Side chains at an antibody interface with a DUF1858 protein

The target is a bacterial DUF1858 domain-containing protein, possibly one domain of it: MKIQKEMILLDIVEKYPETEDVFHMYDEVAGVCILCSNLFDSLEVVANKYDLDLEKFLQQLNRAIKK

The binder is an antibody Fv, numbered sequentially along each chain, and starts as: VH: EVQLVESGGGLVQPGGSLRLSCAASGFDLSDNYMNWVRQAPGKGLEWVGEIGSYLASSTTHYAESVKGRFTISRDDSKNSLYLQMNSLKTEDTAVYYCARKDFRIDEKSNEDYYKFPWGQGTTVTVSS VL: DIVMTQTPLSLSVTPGQPASISCKSSQSLVGIRGRNLLNWVLQKPGQSPQRLIYEASNRDSGVPDRFSGSGSGTDFTLKISRVEAEDVGVYYCMQSLMKLTFGQGTKLEIK

Predicted starting complex, target first:
């Protein structure tokens, strides 16, 4: 798994721009632009903040970078 | 050449069903967030719903006014987008457009990324 | 939802005169790299909508330089320095930061 729960959102999207599609998918559930509001937070912090399924989130992010 | 062509509109009674199609050429629908947008006669543009790219697991979202009645789907082999409309109401009368969404904010040097076509639209009339 | 409010809703302009359209959003449209995800769209009579301006101030290819966009955050303006007959139609602001939402439209007519 290249993307880990401790990674900061900014670092993820800089290294893997394709992940923006996955973050954008969650924006509607969160009611906010997650990347805009949480760019310096870890994935784990974001998942807890918006009550997201962290394991599913990680799977979707890591699937997006394998393509 | 990037093109979107809607079809499937027509006259239908309240409570009826209709399926709209949007055929794309010049780009892959599965790589993009795709949207349905409608325009009632003499009114402005209203978002209907979206389907996310393949990378976003093709997740769908809908306007509250159509949730539970409309379903967006995509057939990647035909590069086509669909809007299944059930339990139609007179307020669903509109021209329906399909459109590619521009939300990626790191693509500053590629104007083609931001120059999205809209289809010509297809007219749905819901009337007794 | 991000609410987009346009003013004026109708504008009648003598050819050669300037025009200005305001768009205000209920939330900041600034993306992660400081760019405003605000677009201006023109729907000419009998045509589908087409984009004129992206990222608040960038003209799409082929858009005349008499069209200019400005603003940031929540307040945006489209200006036409000298209105021509071909500019008639309905102008919409549209945001793409989240689910697409549109202003009410500004109908531009020639006096």
């Amino acid at each position: 798994m290249k993307i880990q729960k401790e990674m900061i959102l900014l670092d993820i999207v800089e290294k893997y721009p394709e992940t923006e599609d996955v973050f954008h998918m969650y924006d509607e559930v969160a009611g906010v632009c997650i990347l805009c509001s949480n760019l310096f937070d870890s994935l784990e912090v974001v998942a807890n903040k918006y009550d997201l399924d962290l394991e599913k989130f990680l799977q979707q992010l890591n699937r997006a970078i394998k393509k | 050449e990037v093109q979107l062509v809607e079809s499937g509109g027509g006259l239908v009674q309240p409570g009826g069903s209709l399926r709209l199609s949007c055929a794309a050429s010049g780009f892959d629908l599965s790589d993009n967030y795709m949207n349905w947008v409608r325009q009632a006669p003499g009114k402005g543009l209203e978002w209907v719903g979206e389907i996310g790219s393949y990378l976003a697991s093709s997740t769908t979202h809908y306007a509250e006014s159509v949730k539970g009645r409309f379903t967006i789907s995509r057939d990647d082999s035909k590069n086509s987008l669909y809007l299944q409309m059930n339990s139609l109401k007179t307020e669903d009368t509109a021209v329906y457009y399909c459109a590619r969404k521009d939300f990626r904010i790191d693509e500053k040097s590629n104007e083609d990324y931001y120059k999205f076509p809209w289809g010509q639209g297809t007219t749905v009339t819901v009337s007794s | 939802d991000i609410v987009m409010t346009q003013t004026p809703l109708s504008l009648s302009v003598t050819p050669g005169q300037p025009a200005s359209i305001s768009c205000k959003s209920s939330q900041s449209l600034v993306g992660i790299r400081g760019r405003n995800l605000l677009n201006w769209v023109l729907q000419k009579p009998g045509q589908s909508p087409q984009r004129l301006i992206y990222e608040a101030s960038n003209r799409d290819s082929g858009v005349p330089d008499r069209f200019s966009g400005s603003g940031s955050g929540t307040d945006f303006t489209l200006k036409i320095s000298r209105v021509e007959a071909e500019d008639v139609g309905v102008y919409y602001c549209m945001q793409s930061l989240m689910k697409l939402t549109f202003g009410q439209g500004t109908k531009l007519e020639i006096k």

The site is mostly helical. It includes the target's acidic Glu20, Asp21, Asp27 and Glu28, along with His24, Met25 and a loop carrying Gly31 to Cys33. All structures and outcomes here are computed predictions, untested by experiment.

1. How would you categorise heavy-chain E107Y: affinity-enhancing, affinity-reducing or affinity-neutral? Prediction: affinity-enhancing. Neither glutamate nor tyrosine makes a steady target contact from this CDR-H3 position, so contacts do not explain the gain. Removing a negative charge near an acidic site may help. This variant becomes the reference, the design that the next step builds on and is compared with.

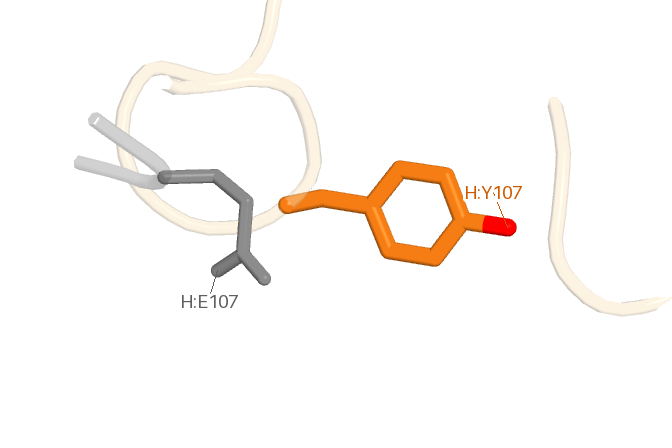
Heavy-chain E107Y, with the old side chain gray and the new one orange; target residues, blue in close-ups, are too distant to appear here. These views use one predicted model apiece and draw its polar contacts as dashes; only those that persist from model to model count as bonds in the text.

2. What does heavy-chain D106Y do to complex formation? Prediction: complex formation is strongly favoured. The CDR-H3 aspartate only grazes target Pro17, whereas tyrosine lies against Val13, Glu14, Pro17 and Glu20. Heavy-chain Ile105, Tyr106 and Tyr107 all gain backbone hydrogen bonds to target Glu20, and heavy-chain Tyr107 reaches target Pro17, though light-chain Ile32 loses touch with target Glu20. Trading an acid for a more hydrophobic residue probably lets the loop settle against this acidic surface. The replacement joins the reference.

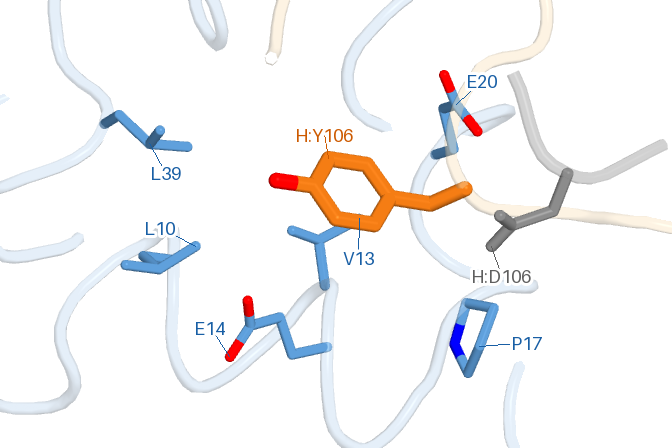
Heavy-chain D106Y with target Val13, Glu14, Pro17 and Glu20.

3. If we swap in light-chain M98N, does the binder hold the target any differently? Prediction: yes, its hold weakens. In CDR-L3, methionine rests against target Asp27, Glu28, Gly31, Val32 and Cys33. Asparagine only brushes this patch and misses Cys33, suggesting that it is too short or too polar to fill the space. The reference keeps methionine.

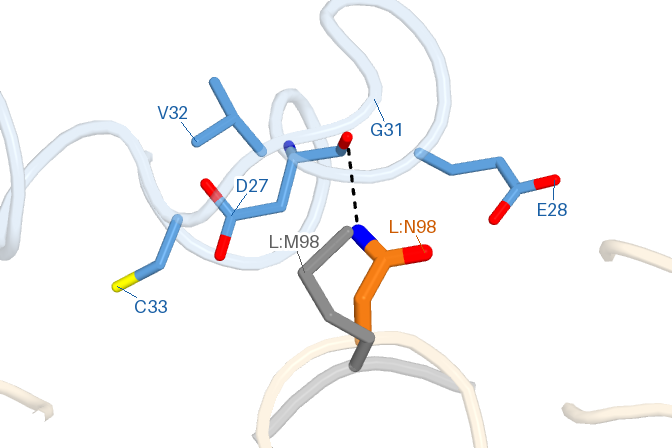
Light-chain M98N with target Asp27, Glu28, Gly31, Val32 and Cys33.

4. Does heavy-chain Y33N cost us anything in binding? Prediction: yes, some binding is lost. This CDR-H1 tyrosine hydrogen-bonds to the backbone of target Asp21 and Met25 and presses against Asp21 and His24. Asparagine makes no lasting contact, presumably for lack of reach, and the hydrogen bond from heavy-chain Lys101 to target His24 also disappears. Tyrosine stays.

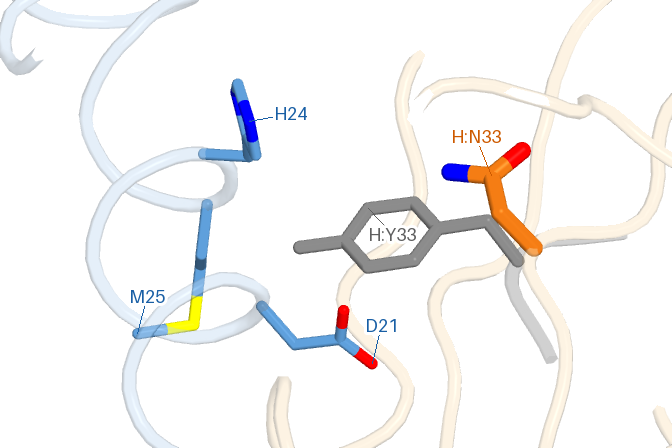
Heavy-chain Y33N with target Asp21, His24 and Met25.

5. Is heavy-chain Y107R affinity-enhancing, affinity-reducing or neutral? Prediction: neutral. Arginine, like tyrosine, lies against target Pro17 and Glu18 and makes a backbone hydrogen bond to Glu20. Its long side chain can apparently stand in for the ring, and the backbone bond needs no aromatic group. The reference is unchanged.

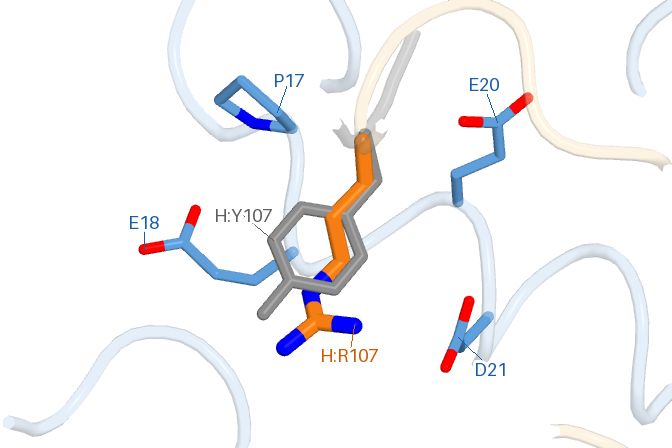
Heavy-chain Y107R with target Pro17, Glu18, Glu20 and Asp21.

6. Does heavy-chain F103Y raise, lower or preserve binding? Prediction: it lowers binding. Both rings meet target His24 from CDR-H3, and tyrosine adds a hydrogen bond to target Asp21, so contacts alone do not account for the loss. Taking the hydroxyl out of water may cost more than its new bond repays. Phenylalanine stays.

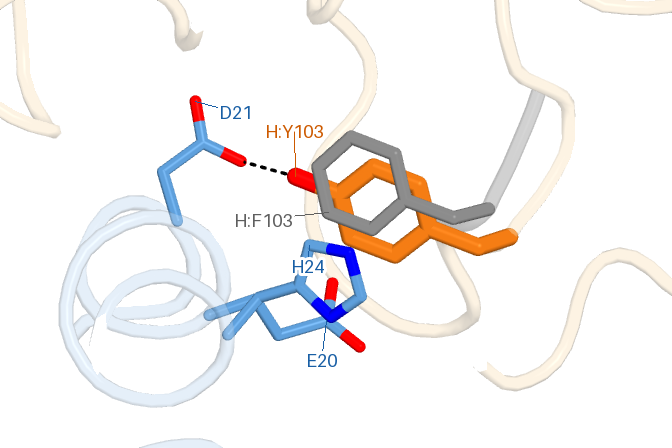
Heavy-chain F103Y with target Glu20, Asp21 and His24.

7. Which category fits heavy-chain A56D: affinity-enhancing, affinity-reducing or affinity-neutral? Prediction: strongly affinity-reducing. The CDR-H2 alanine sits against target Asp21 and Met25, while aspartate keeps only the Met25 contact. Heavy-chain Ser57 gains a hydrogen bond to target Arg63, but a larger, negative side chain beside target Asp21 probably outweighs it. The reference keeps alanine.

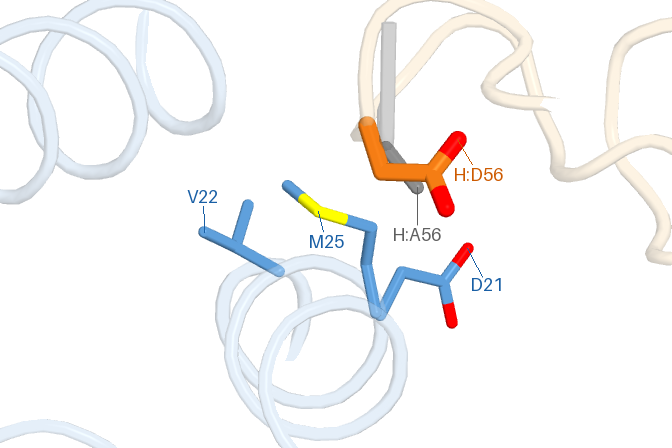
Heavy-chain A56D with target Asp21, Val22 and Met25.

8. How does light-chain G31Y affect complex formation? Prediction: complex formation is favoured. Glycine in CDR-L1 hardly reaches target Cys36. Tyrosine covers target Glu20, Cys33, Leu35 and Cys36 and hydrogen-bonds to Glu20, while light-chain Leu97 gains contact with target Cys36. Filling this space seems to outweigh two losses: the salt bridge from light-chain Arg33 to target Glu14, and the contact of light-chain Met98 with target Glu28. The replacement is carried into the reference.

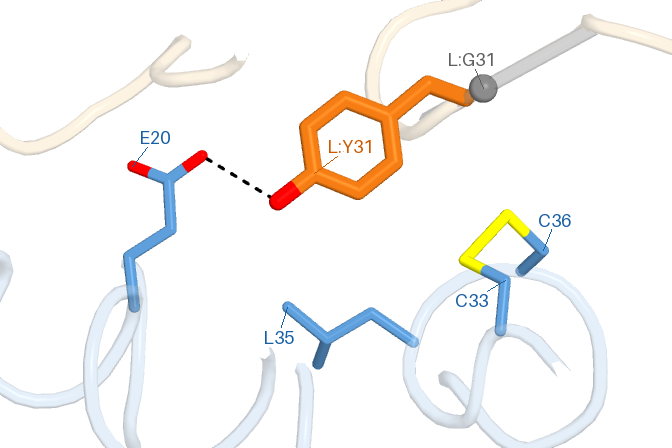
Light-chain G31Y with target Glu20, Cys33, Leu35 and Cys36.

9. With heavy-chain F103H swapped in, does the binder's hold change? Prediction: yes, it holds less well. Histidine keeps the contact with target His24 and adds a hydrogen bond to Asp21. The surroundings of target His24 rearrange: it gains packing and a hydrogen bond from light-chain Tyr31 but loses heavy-chain Tyr33 and Lys101 as partners. Light-chain Met98 also leaves target Cys33. A more polar ring again seems a poorer fit, and the reference stands.

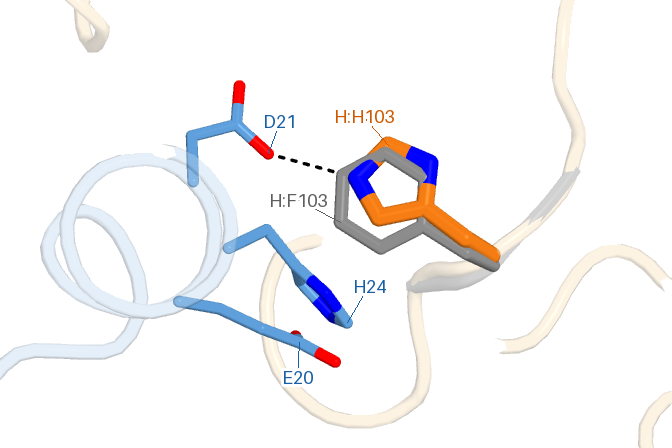
Heavy-chain F103H with target Glu20, Asp21 and His24.

10. Is there a binding cost to heavy-chain F103K? Prediction: yes, binding drops. Lysine still meets target His24 and adds a salt bridge to Asp27. Light-chain Tyr31 gains a hydrogen bond to target His24, and light-chain Lys99 a salt bridge to target Glu28. However, heavy-chain Leu55, Lys101 and Arg104 lose contacts with target Asp21, His24 and Glu20, respectively. New charge pairs apparently cannot replace the fit of phenylalanine, which stays.

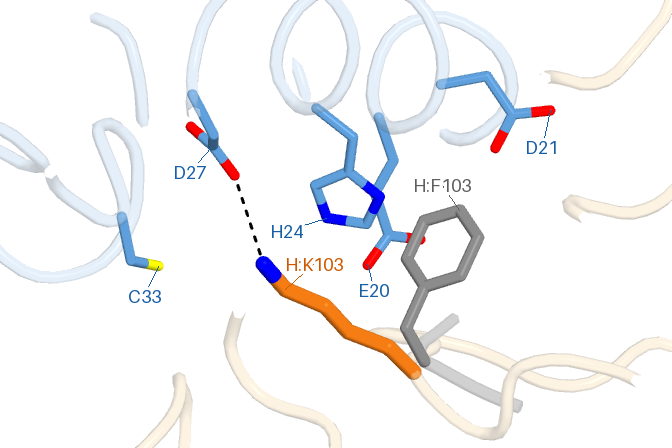
Heavy-chain F103K with target Glu20, Asp21, His24 and Asp27.

11. Would you classify heavy-chain Y106L as affinity-enhancing, affinity-reducing or neutral? Prediction: neutral. Leucine retains the contact with target Val13 and the backbone hydrogen bond to Glu20. It gives up packing against target Glu14 and Pro17 and a hydrogen bond to Glu14, while light-chain Arg33 regains its salt bridge to that glutamate. The gain in step 2 therefore seems not to require a ring. The reference keeps tyrosine.

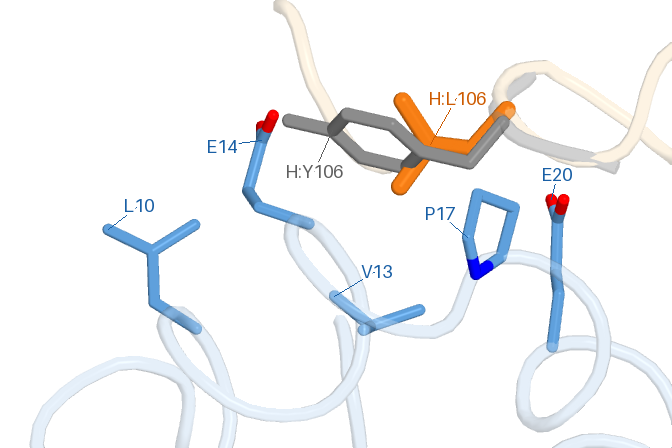
Heavy-chain Y106L with target Val13, Glu14, Pro17 and Glu20.

12. Is binding raised, lowered or preserved by light-chain Y31F? Prediction: it is sharply lowered. Without the hydroxyl, the ring loses its hydrogen bond to target Glu20 and its packing against Glu20 and Leu35, now touching His24, Cys33 and Cys36. Heavy-chain Leu55, Thr59 and Lys101 also lose contacts, although heavy-chain Ile105 and light-chain Lys99 gain some. The hydroxyl probably anchors the ring in a position that suits the wider interface. Tyrosine stays.

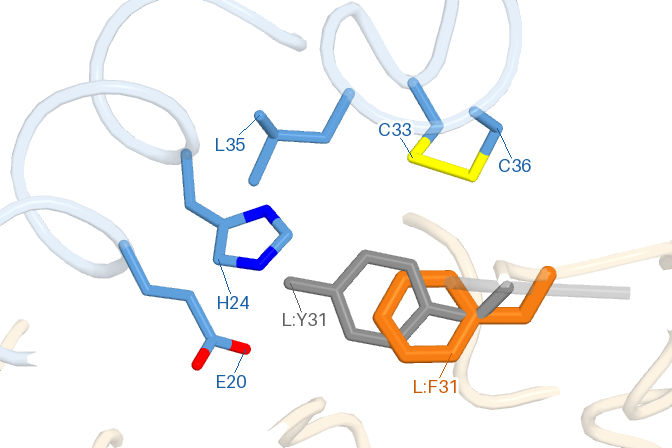
Light-chain Y31F with target Glu20, His24, Cys33, Leu35 and Cys36.

13. Where does heavy-chain F103L belong: affinity-enhancing, affinity-reducing or affinity-neutral? Prediction: strongly affinity-reducing. Leucine still touches target His24, but the hydrogen bond from heavy-chain Lys101 to that histidine is lost. New contacts from light-chain Tyr31 to target His24 and from heavy-chain Tyr106 to target Glu20 do not compensate. Together with the other replacements here, this suggests a need for a side chain that is both flat and nonpolar. The reference stands.

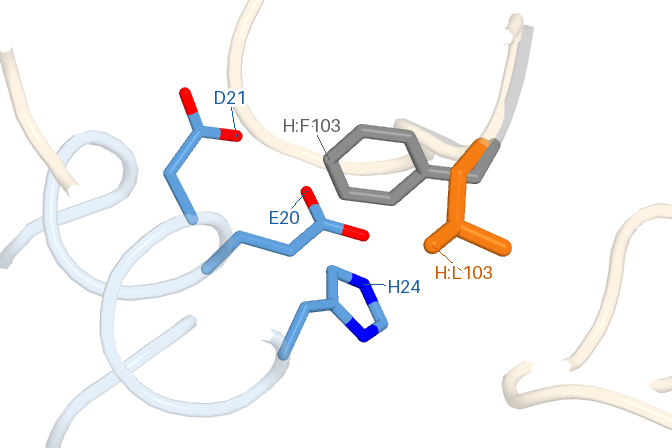
Heavy-chain F103L with target Glu20, Asp21 and His24.

14. With light-chain Tyr31 now in the reference, what does heavy-chain Y107R do to complex formation? Prediction: complex formation is essentially unaffected. As in step 5, arginine preserves the contacts with target Pro17 and Glu18 and the backbone hydrogen bond to Glu20. The position appears to accept either residue, and tyrosine is retained.

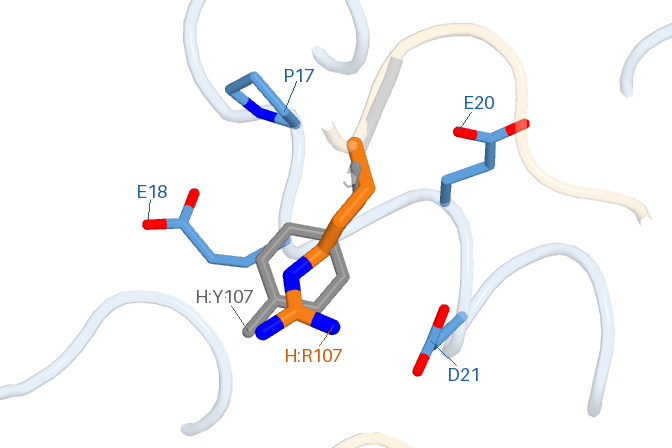
Heavy-chain Y107R beside target Pro17, Glu18, Glu20 and Asp21.

15. If we swap in heavy-chain A56K, does the binder hold on any differently? Prediction: yes, it holds far less well. Alanine rests against target Met25, but the lysine variant cannot be placed reliably on the target, so its contacts are unknown. Since both charges fare badly here, limited room or poor tolerance of any charge is a plausible cause. Alanine stays.

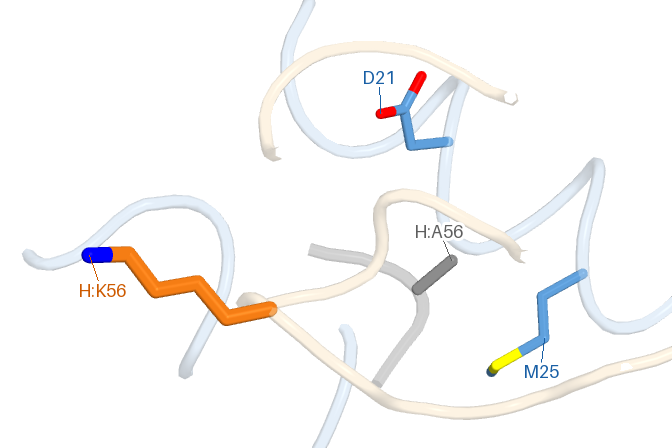
Heavy-chain A56K, laid onto the earlier design's pose, with target Asp21 and Met25.

The best design of the series combines heavy-chain D106Y+E107Y with light-chain G31Y. Its interface is confidently modelled, and it is predicted to bind far better than the starting design.

Its sequence is: VH: EVQLVESGGGLVQPGGSLRLSCAASGFDLSDNYMNWVRQAPGKGLEWVGEIGSYLASSTTHYAESVKGRFTISRDDSKNSLYLQMNSLKTEDTAVYYCARKDFRIYYKSNEDYYKFPWGQGTTVTVSS VL: DIVMTQTPLSLSVTPGQPASISCKSSQSLVYIRGRNLLNWVLQKPGQSPQRLIYEASNRDSGVPDRFSGSGSGTDFTLKISRVEAEDVGVYYCMQSLMKLTFGQGTKLEIK

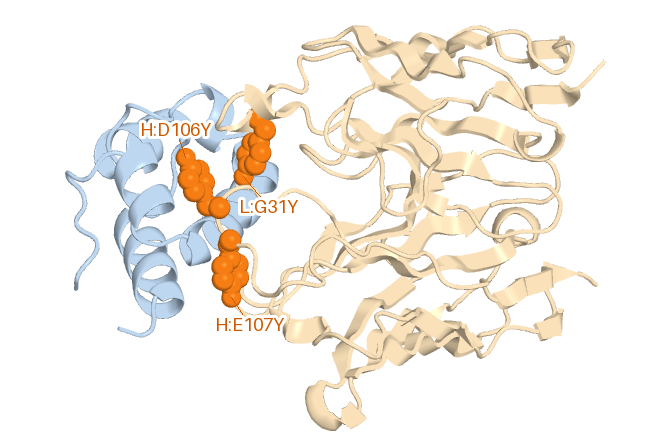
The whole final complex, with the target pale blue, the binder pale orange and the side chains that differ from the start as orange spheres.

The predictions favour a binder that surrounds target Glu20 with hydrogen bonds, from the backbone of heavy-chain residues 105 to 107 and from the hydroxyl of light-chain Tyr31. Tyrosine or leucine serves at heavy-chain 106, and tyrosine or arginine at 107. Around target Asp21, His24 and Met25, they favour the long reach of heavy-chain Tyr33, the nonpolar ring of heavy-chain Phe103 and the small size of heavy-chain Ala56. Light-chain Met98 supplies a long, nonpolar side chain against the target's loop.

They disfavour acids at heavy-chain 106 and 107, larger charged residues at heavy-chain 56, shortening heavy-chain Tyr33 or light-chain Met98 to asparagine, and removing the hydroxyl of light-chain Tyr31. Every replacement tried for heavy-chain Phe103 is predicted to weaken binding, even when it adds a hydrogen bond or a salt bridge.